Target, a response regulatory domain-containing protein from Pseudomonadota (possibly one domain of it): MTPFVGVRVLVVEDEGAVALLIEDMLEEFGCEVVASVARLAAARDMAGSVQVDLAILDVNLAGERVFPVAEILRGRHIPFLFSTGYGASGLPAEYAGCPVLHKPFSQSELQQKIAVTLTGARESGLAASTDGD

Starting minibinder, 81 residues: SRLLAYVEVLRSFFKKSGKWKPDDLEFIVKLIRRAADTEPAKEAARELIELIEKIQAKLDLSEEDRKRFNEQKAELKEVLQ

Co-folded model of the target and the binder:
């Protein structure tokens, strides 16, 4: 069963093995991982130009917070979810309603969070990067 | 190997979070089993069995979770045959 055939994903994760594990899970869903970036500067550049349907954002990116990336994606109406490693209650209030995965997470938890993220975007009228015409 | 790197990811998460469920291992057990005929898969299976045993010794697991972890160990031991 391939729930997300053709869904294009940006992965922002600083630990290489974690990024690969997430990519393997996404590939089983039928997703296309368009880019996987490990550092804040590269993630900001990619978020400004990438053509994806959603992004997965590690909150702590090599000691830096991922929120500048989230703001770029929000401005482009690209839905996103956060990944966090410590049961973090550290999300700013402006992100309190965003989907969050707490590490460790299962493949089924990732699948469910992606579904919630994509459904939320459709209901609010948000679409992938093509809305900016 | 890639599979060993995944087991090390799981080990790191356990050390940092202290939270652990059989579902968190399910995907990696599946990957190891798919590669069963290879030496990297056997190495990963040994390491993951060891990690599961450490989890079972350290955490106060429900009967259901302990049974599920035992089933996962049995699946991994099949890889070692």
């Amino acid at each position: 069963m391939t729930p997300f055939v053709g869904v294009r994903v940006l992965v922002v994760e600083d630990e290489g093995a974690v990024a690969l594990l997430i990519e393997d899970m996404l590939e089983e869903f039928g997703c296309e991982v368009v880019a996987s970036v490990a550092r804040l500067a590269a993630a900001r550049d990619m978020a400004g130009s990438v053509q994806v349907d959603l992004a997965i954002l590690d909150v702590n990116l090599a000691g830096e917070r991922v929120f500048p990336v989230a703001e770029i994606l929000r401005g482009r109406h690209i839905p996103f979810l956060f990944s966090t490693g410590y049961g973090a209650s550290g999300l700013p209030a402006e992100y309190a309603g965003c989907p969050v995965l707490h590490k460790p997470f299962s493949q089924s938890e990732l699948q469910q969070k992606i579904a919630v993220t994509l459904t939320g975007a459709r209901e609010s009228g948000l679409a992938a990067s093509t809305d900016g015409d | 190997s890639r599979l060993l790197a995944y087991v090390e990811v799981l080990r790191s998460f356990f050390k940092k979070s202290g939270k652990w469920k059989p579902d968190d291992l399910e995907f990696i057990v599946k990957l190891i089993r798919r590669a069963a005929d290879t030496e990297p898969a056997k190495e990963a299976a040994r390491e993951l069995i060891e990690l599961i045993e450490k989890i079972q010794a350290k955490l106060d697991l429900s009967e259901e979770d302990r049974k599920r972890f035992n089933e996962q160990k049995a699946e991994l031991k099949e890889v070692l045959q």

The site combines a hydrophobic helical surface (target Ala17, Val18, Leu20, Leu21 and Met25), an acidic edge (target Asp24 and Glu28), and loops carrying target Tyr86 and Lys103 to Ser106, with Gln107 and Glu109 nearby. The binder meets it with its first two helices and the loop between them. All structures and binding effects described here are computed, and none has been measured. Each variant is made from and compared with the baseline, the best design so far.

The variant p.Phe13Gln + p.Phe27His + p.Ile28Phe is predicted to destabilize the complex strongly. In the baseline, binder Phe13 rests against target Lys103 and Pro104, binder Phe27 spans target Leu21, Asp24, Met25, Glu28 and Gln107, and binder Ile28 also meets Leu21. Making both phenylalanines polar while enlarging position 28 may spoil this packing, but no reliable binding mode emerges to show how.

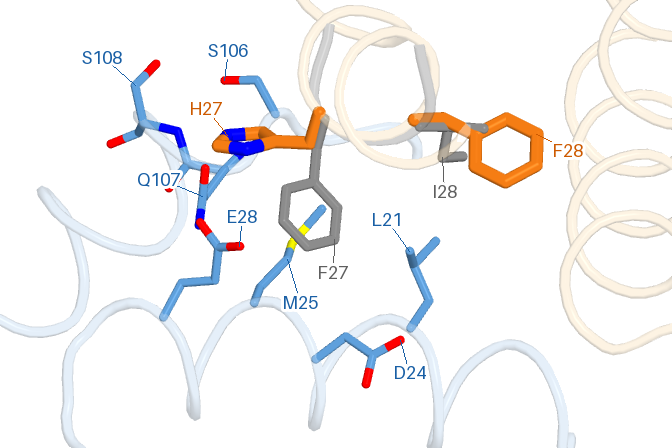
Edits p.Phe27His + p.Ile28Phe are overlaid on the baseline pose near target Leu21, Met25 and Gln107, with old side chains gray, new ones orange and target residues blue. Each close-up shows one of several predicted models, with close polar atoms joined by dashes; the discussion ignores those that don't recur across predictions.

With p.Arg34Thr, predicted affinity decreases sharply. Binder Arg34, in helix 2, forms a salt bridge with target Glu28. The variant cannot be placed with confidence, plausibly because short, neutral threonine supplies neither the reach nor the charge.

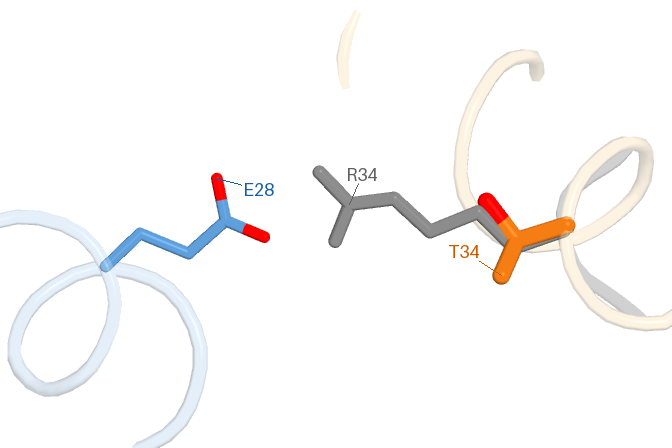
Edit p.Arg34Thr is overlaid on the baseline pose beside target Glu28.

The single edit p.Phe27Leu greatly decreases predicted affinity. Leucine keeps this helix 2 position hydrophobic, yet the binding mode becomes uncertain. The broad patch around target Leu21 and Met25 seems to need the size and flat face of the phenyl ring.

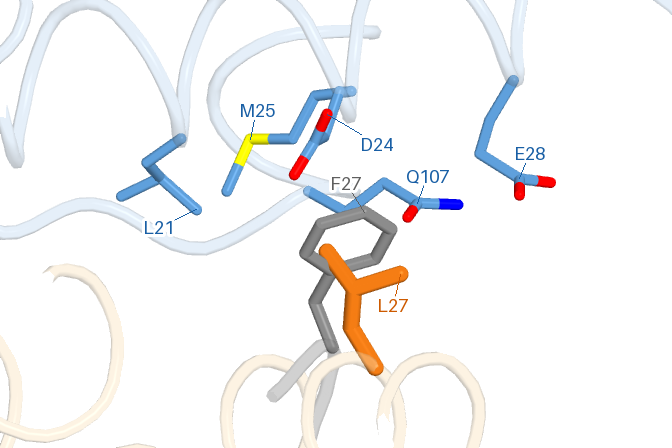
Edit p.Phe27Leu is shown with target Leu21, Asp24, Met25, Glu28 and Gln107.

For p.Tyr6Glu + p.Lys19Ile + p.Phe27Val, the prediction is a much less stable complex. Binder Tyr6, in helix 1, lies against target Leu20 and Leu21 and hydrogen-bonds to the Leu20 backbone and target Asp24, while binder Lys19 only grazes target Pro104. Glutamate would bring negative charge toward the acidic edge, but the new contacts are unresolved, and losing Phe27 could itself explain the result.

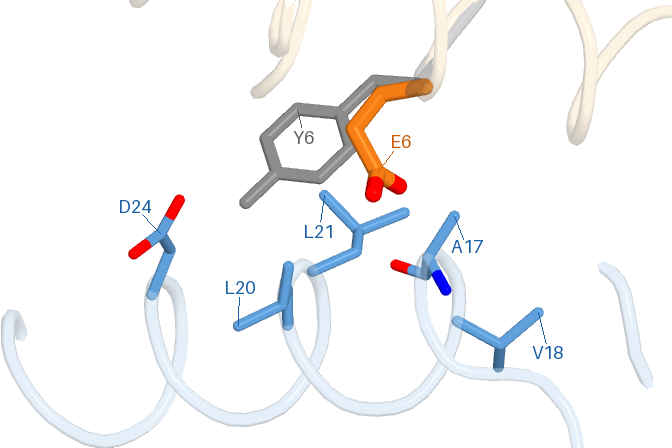
Edit p.Tyr6Glu is overlaid on the baseline pose near target Leu20, Leu21 and Asp24.

The edit p.Lys16Leu leaves predicted affinity about unchanged. Binder Lys16, in helix 1, leans on target Tyr86, whereas leucine hardly reaches it, suggesting that this contact contributes little. The baseline keeps lysine.

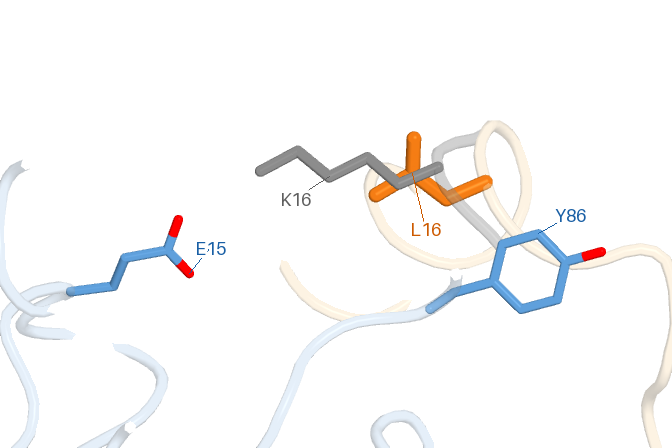
Edit p.Lys16Leu is shown with target Glu15 and Tyr86.

Predicted affinity decreases steeply with p.Trp20Lys + p.Asp24Leu + p.Phe27Ile. Binder Trp20, in the loop, and binder Asp24, in helix 2, both sit against target Pro104 in the baseline. The variant has no dependable placement, perhaps because it gives up two aromatic rings at once.

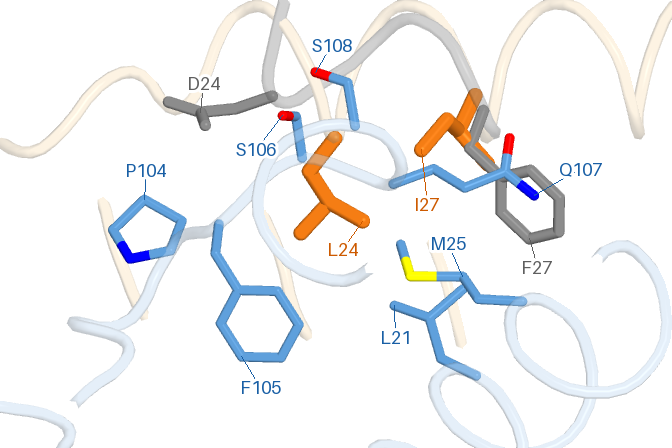
Edits p.Asp24Leu + p.Phe27Ile are overlaid on the baseline pose near target Leu21, Met25 and Pro104.

The edit p.Ile28Val is predicted to stabilize the complex and joins the baseline. Valine is one carbon smaller and only brushes target Leu21, where isoleucine packs against it. A lighter contact does not itself explain the gain, though the extra room may help neighboring side chains settle.

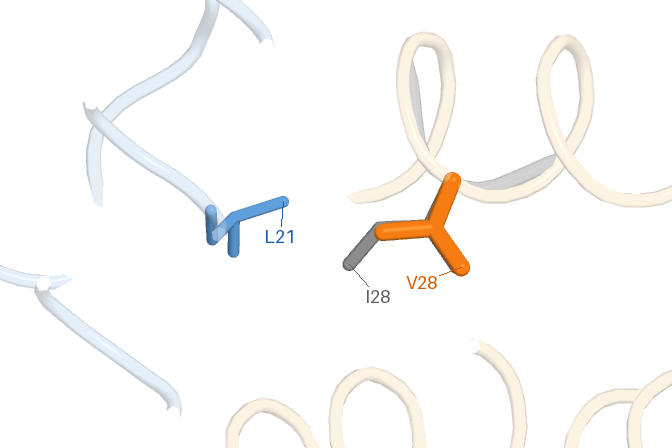
Edit p.Ile28Val is shown beside target Leu21.

Combining p.Tyr6Asn + p.Phe13Leu + p.Lys30Leu greatly decreases predicted affinity. Both helix 1 rings go, along with binder Lys30, which forms a salt bridge to target Glu28 and a hydrogen bond to target Gln107. Leucine can make neither bond, and asparagine probably lacks tyrosine's reach. The modelled arrangement is unreliable, and no edit can be singled out.

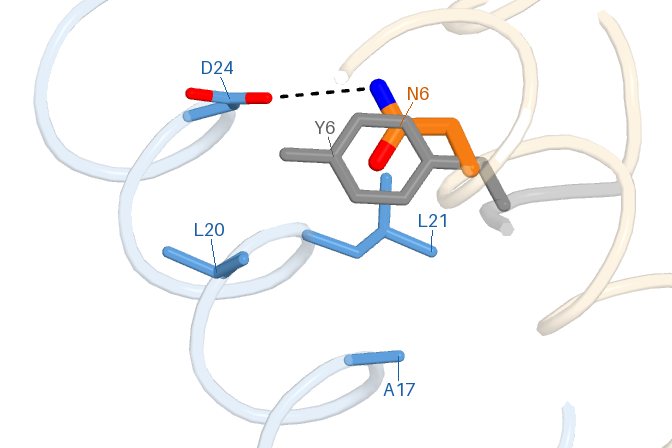
Edit p.Tyr6Asn is shown with target Ala17, Leu20, Leu21 and Asp24.

The variant p.Phe13Trp + p.Asp24Asn + p.Gln72Met is predicted to destabilize the complex severely. Binder Trp13 keeps target Pro104, trades Lys103 for Val18, Tyr86 and Phe105, and hydrogen-bonds to Tyr86. Binder Asn24 leaves target Pro104 for Ser106 and hydrogen-bonds to the backbone of target Phe105 and Gln107. Binder position 72, in helix 4, makes no lasting contact either way.

Elsewhere, binder Lys21 and Asp23 gain contacts, but binder Trp20 loses target Pro104 and binder Lys30 loses its bond to target Gln107. This suggests a shifted interface whose new contacts do not make up for the old.

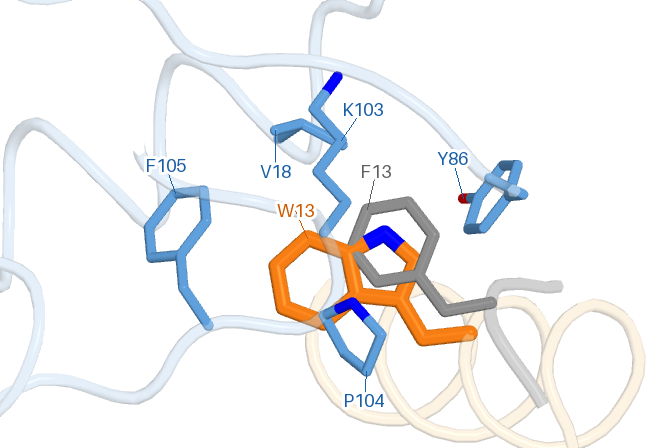
Edit p.Phe13Trp is shown with target Val18, Tyr86, Pro104 and Phe105.

With p.Lys16Gly + p.Lys21Leu, predicted affinity decreases greatly. In the baseline, binder Lys16 skims target Tyr86, and binder Lys21, in the loop, pairs with target Glu109. Glycine may loosen helix 1 and leucine removes the loop residue's charge, but without a trustworthy pose the cause stays open.

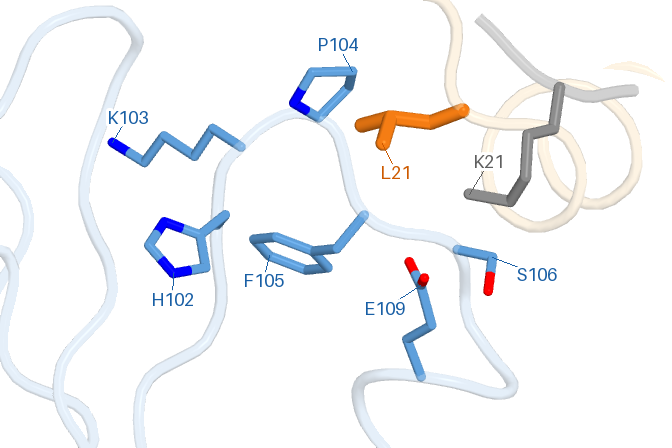
Edit p.Lys21Leu is overlaid on the baseline pose near target Pro104, Ser106 and Glu109.

The edit p.Phe13Tyr makes little difference to predicted affinity and is not kept. Tyrosine covers target Lys103 and Pro104 as phenylalanine does, so the added hydroxyl appears tolerated. The salt bridge from binder Lys21 to target Glu109 disappears, hinting that it is dispensable.

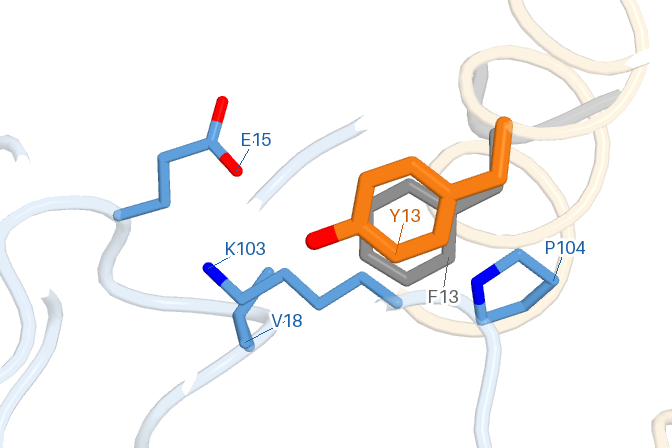
Edit p.Phe13Tyr is shown with target Val18, Lys103 and Pro104.

A large decrease in predicted affinity follows p.Phe13Ala + p.Phe27Tyr + p.Val28Trp. Alanine removes the ring lying on target Lys103 and Pro104, while the other edits add a hydroxyl and considerable bulk near target Leu21. A gap in one place and crowding in another are plausible, although the variant's contacts cannot be assigned.

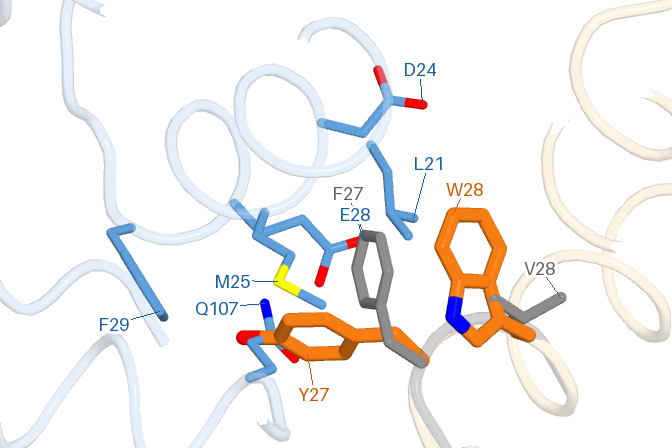
Edits p.Phe27Tyr + p.Val28Trp are overlaid on the baseline pose near target Leu21, Met25 and Glu28.

The pair p.Tyr6Leu + p.Arg34His is predicted to destabilize the complex strongly. Leucine cannot reproduce tyrosine's hydrogen bonds to target Leu20 and Asp24, and histidine, shorter and mostly neutral, is probably a poorer partner than arginine for target Glu28. No convincing binding mode results.

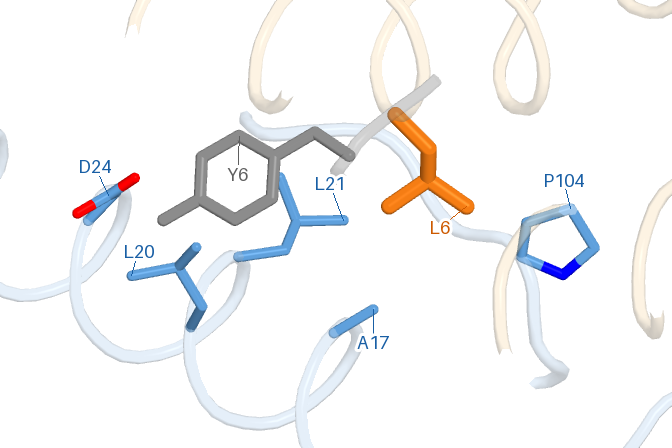
Edit p.Tyr6Leu is shown with target Leu20, Leu21 and Asp24.

For p.Val9Met + p.Arg34His, predicted affinity decreases sharply. Binder Met9, in helix 1, keeps valine's contacts with target Ala17 and Val18 and adds target Leu21, which binder Val28 now also packs against. Binder His34, however, has no stable partner, and binder Lys21 loses target Glu109. Given the result for p.Arg34Thr, the missing bridge to target Glu28 is a likely cause, though methionine may contribute.

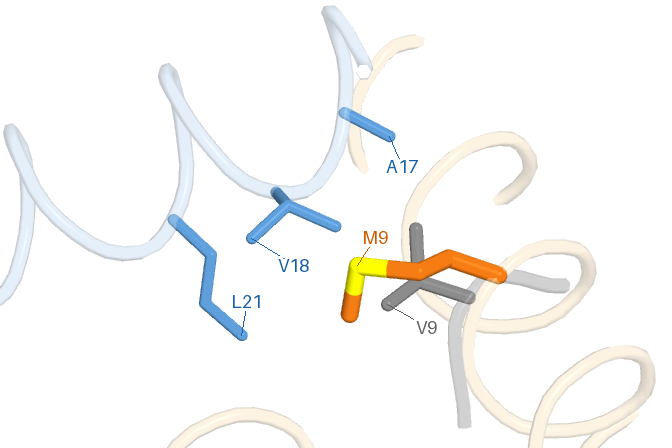
Edit p.Val9Met is shown with target Ala17, Val18 and Leu21.

With p.Lys16Glu + p.Asp24Phe, predicted affinity increases, and both edits enter the baseline. Binder Asp24 touches target Pro104 but lies near the like charge of target Glu109. Phenylalanine removes that likely repulsion and extends across target Pro104, Phe105 and Ser106. Binder Glu16 only grazes target Tyr86, as lysine does, and binder Arg2 gains contact with target Leu20.

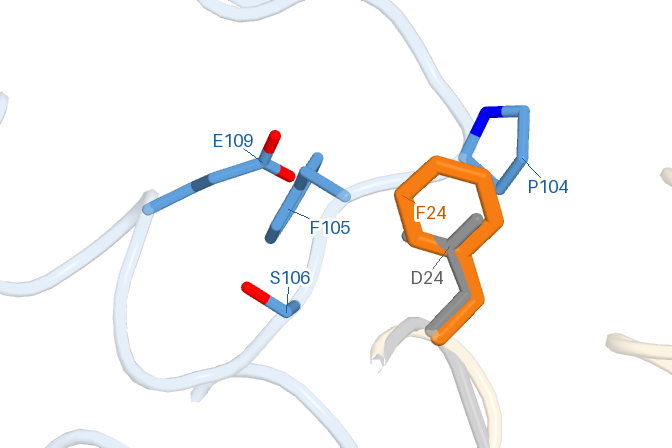
Edit p.Asp24Phe is shown with target Pro104, Phe105, Ser106 and Glu109.

The reversal p.Glu16Lys leaves predicted affinity essentially level, so Glu16 stays. Either charge makes only glancing contact with target Tyr86. This points to binder Phe24 as the source of the preceding gain.

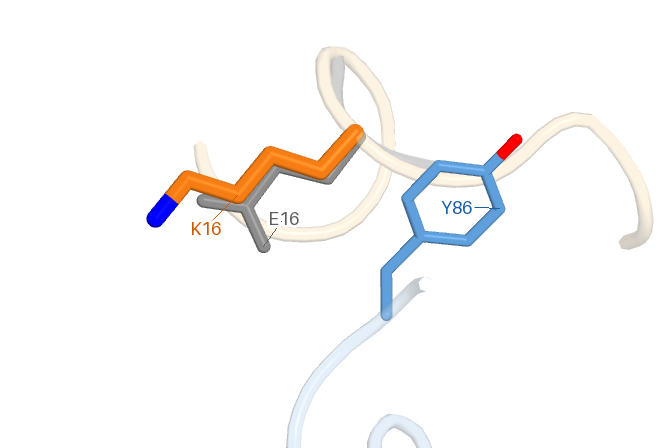
Edit p.Glu16Lys is shown beside target Tyr86.

The variant p.Ser17Thr + p.Phe27Asp is predicted to destabilize the complex greatly. Binder Ser17, in helix 1, sits against target Tyr86, where threonine would add a methyl group. Aspartate would put a charge beside target Leu21 and Met25 and near acidic target Asp24 and Glu28. That seems the greater liability, but the edits are not separated and the pose is uncertain.

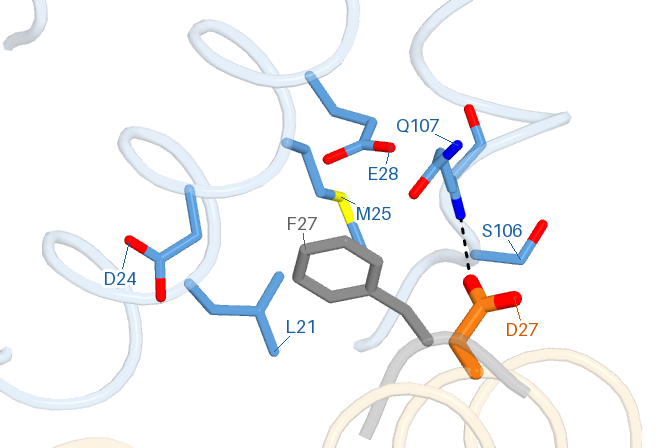
Edit p.Phe27Asp is shown with target Leu21, Asp24, Met25 and Glu28.

Together, p.Phe13Trp + p.Trp20Met + p.Phe24Asp are predicted to stabilize the complex and are carried forward. Binder Trp13 retains target Lys103 and Pro104 and adds Val18 and Phe105, while binder Met20 preserves the loop's contact with Pro104. The restored binder Asp24 gives up target Phe105 and Ser106 and again lies near target Glu109. Trp13 also occurs in the much weaker predicted complex that keeps Trp20, so flexible methionine may make room for it, but no variant isolates this.

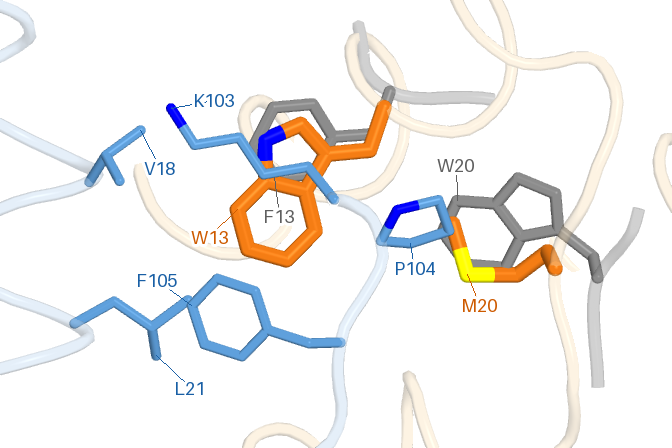
Edits p.Phe13Trp + p.Trp20Met are shown with target Val18, Lys103, Pro104 and Phe105.

This variant is the best overall, with far higher predicted affinity than the start and a confidently modelled interface. It differs from the start by p.Phe13Trp + p.Lys16Glu + p.Trp20Met + p.Ile28Val.

Final sequence: SRLLAYVEVLRSWFKESGKMKPDDLEFVVKLIRRAADTEPAKEAARELIELIEKIQAKLDLSEEDRKRFNEQKAELKEVLQ

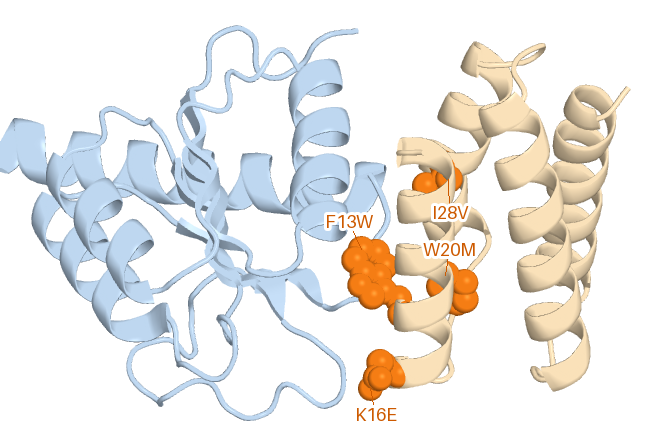
The whole final complex is shown with the target pale blue, the binder pale orange and the side chains that differ from the start as orange spheres.

The predictions favor a binder with Phe27 over target Leu21 and Met25 and Arg34 paired with target Glu28, both supported by single edits. Binder Tyr6, combining packing with hydrogen bonds, and Lys30, another partner for Glu28, also appear worth keeping, although they are changed only in combinations. Binder Arg2 pairs with target Asp24 and binder Val9 covers target Ala17 and Val18, but neither is tested alone.

Around target Pro104, the predictions favor an aromatic residue at binder position 13, with Trp13 plus Met20 in the best combination. Phenylalanine at binder position 24 appears helpful alongside Phe13 and Trp20 but is untested with that newer pair. Valine suits binder position 28, and position 16 accepts lysine, leucine or glutamate. The models argue against smaller or polar residues at 27 and short, neutral ones at 34. On the weaker evidence of combined edits, they also disfavor losing the ring at 6 or 13, adding bulk at 28 and placing glycine at 16.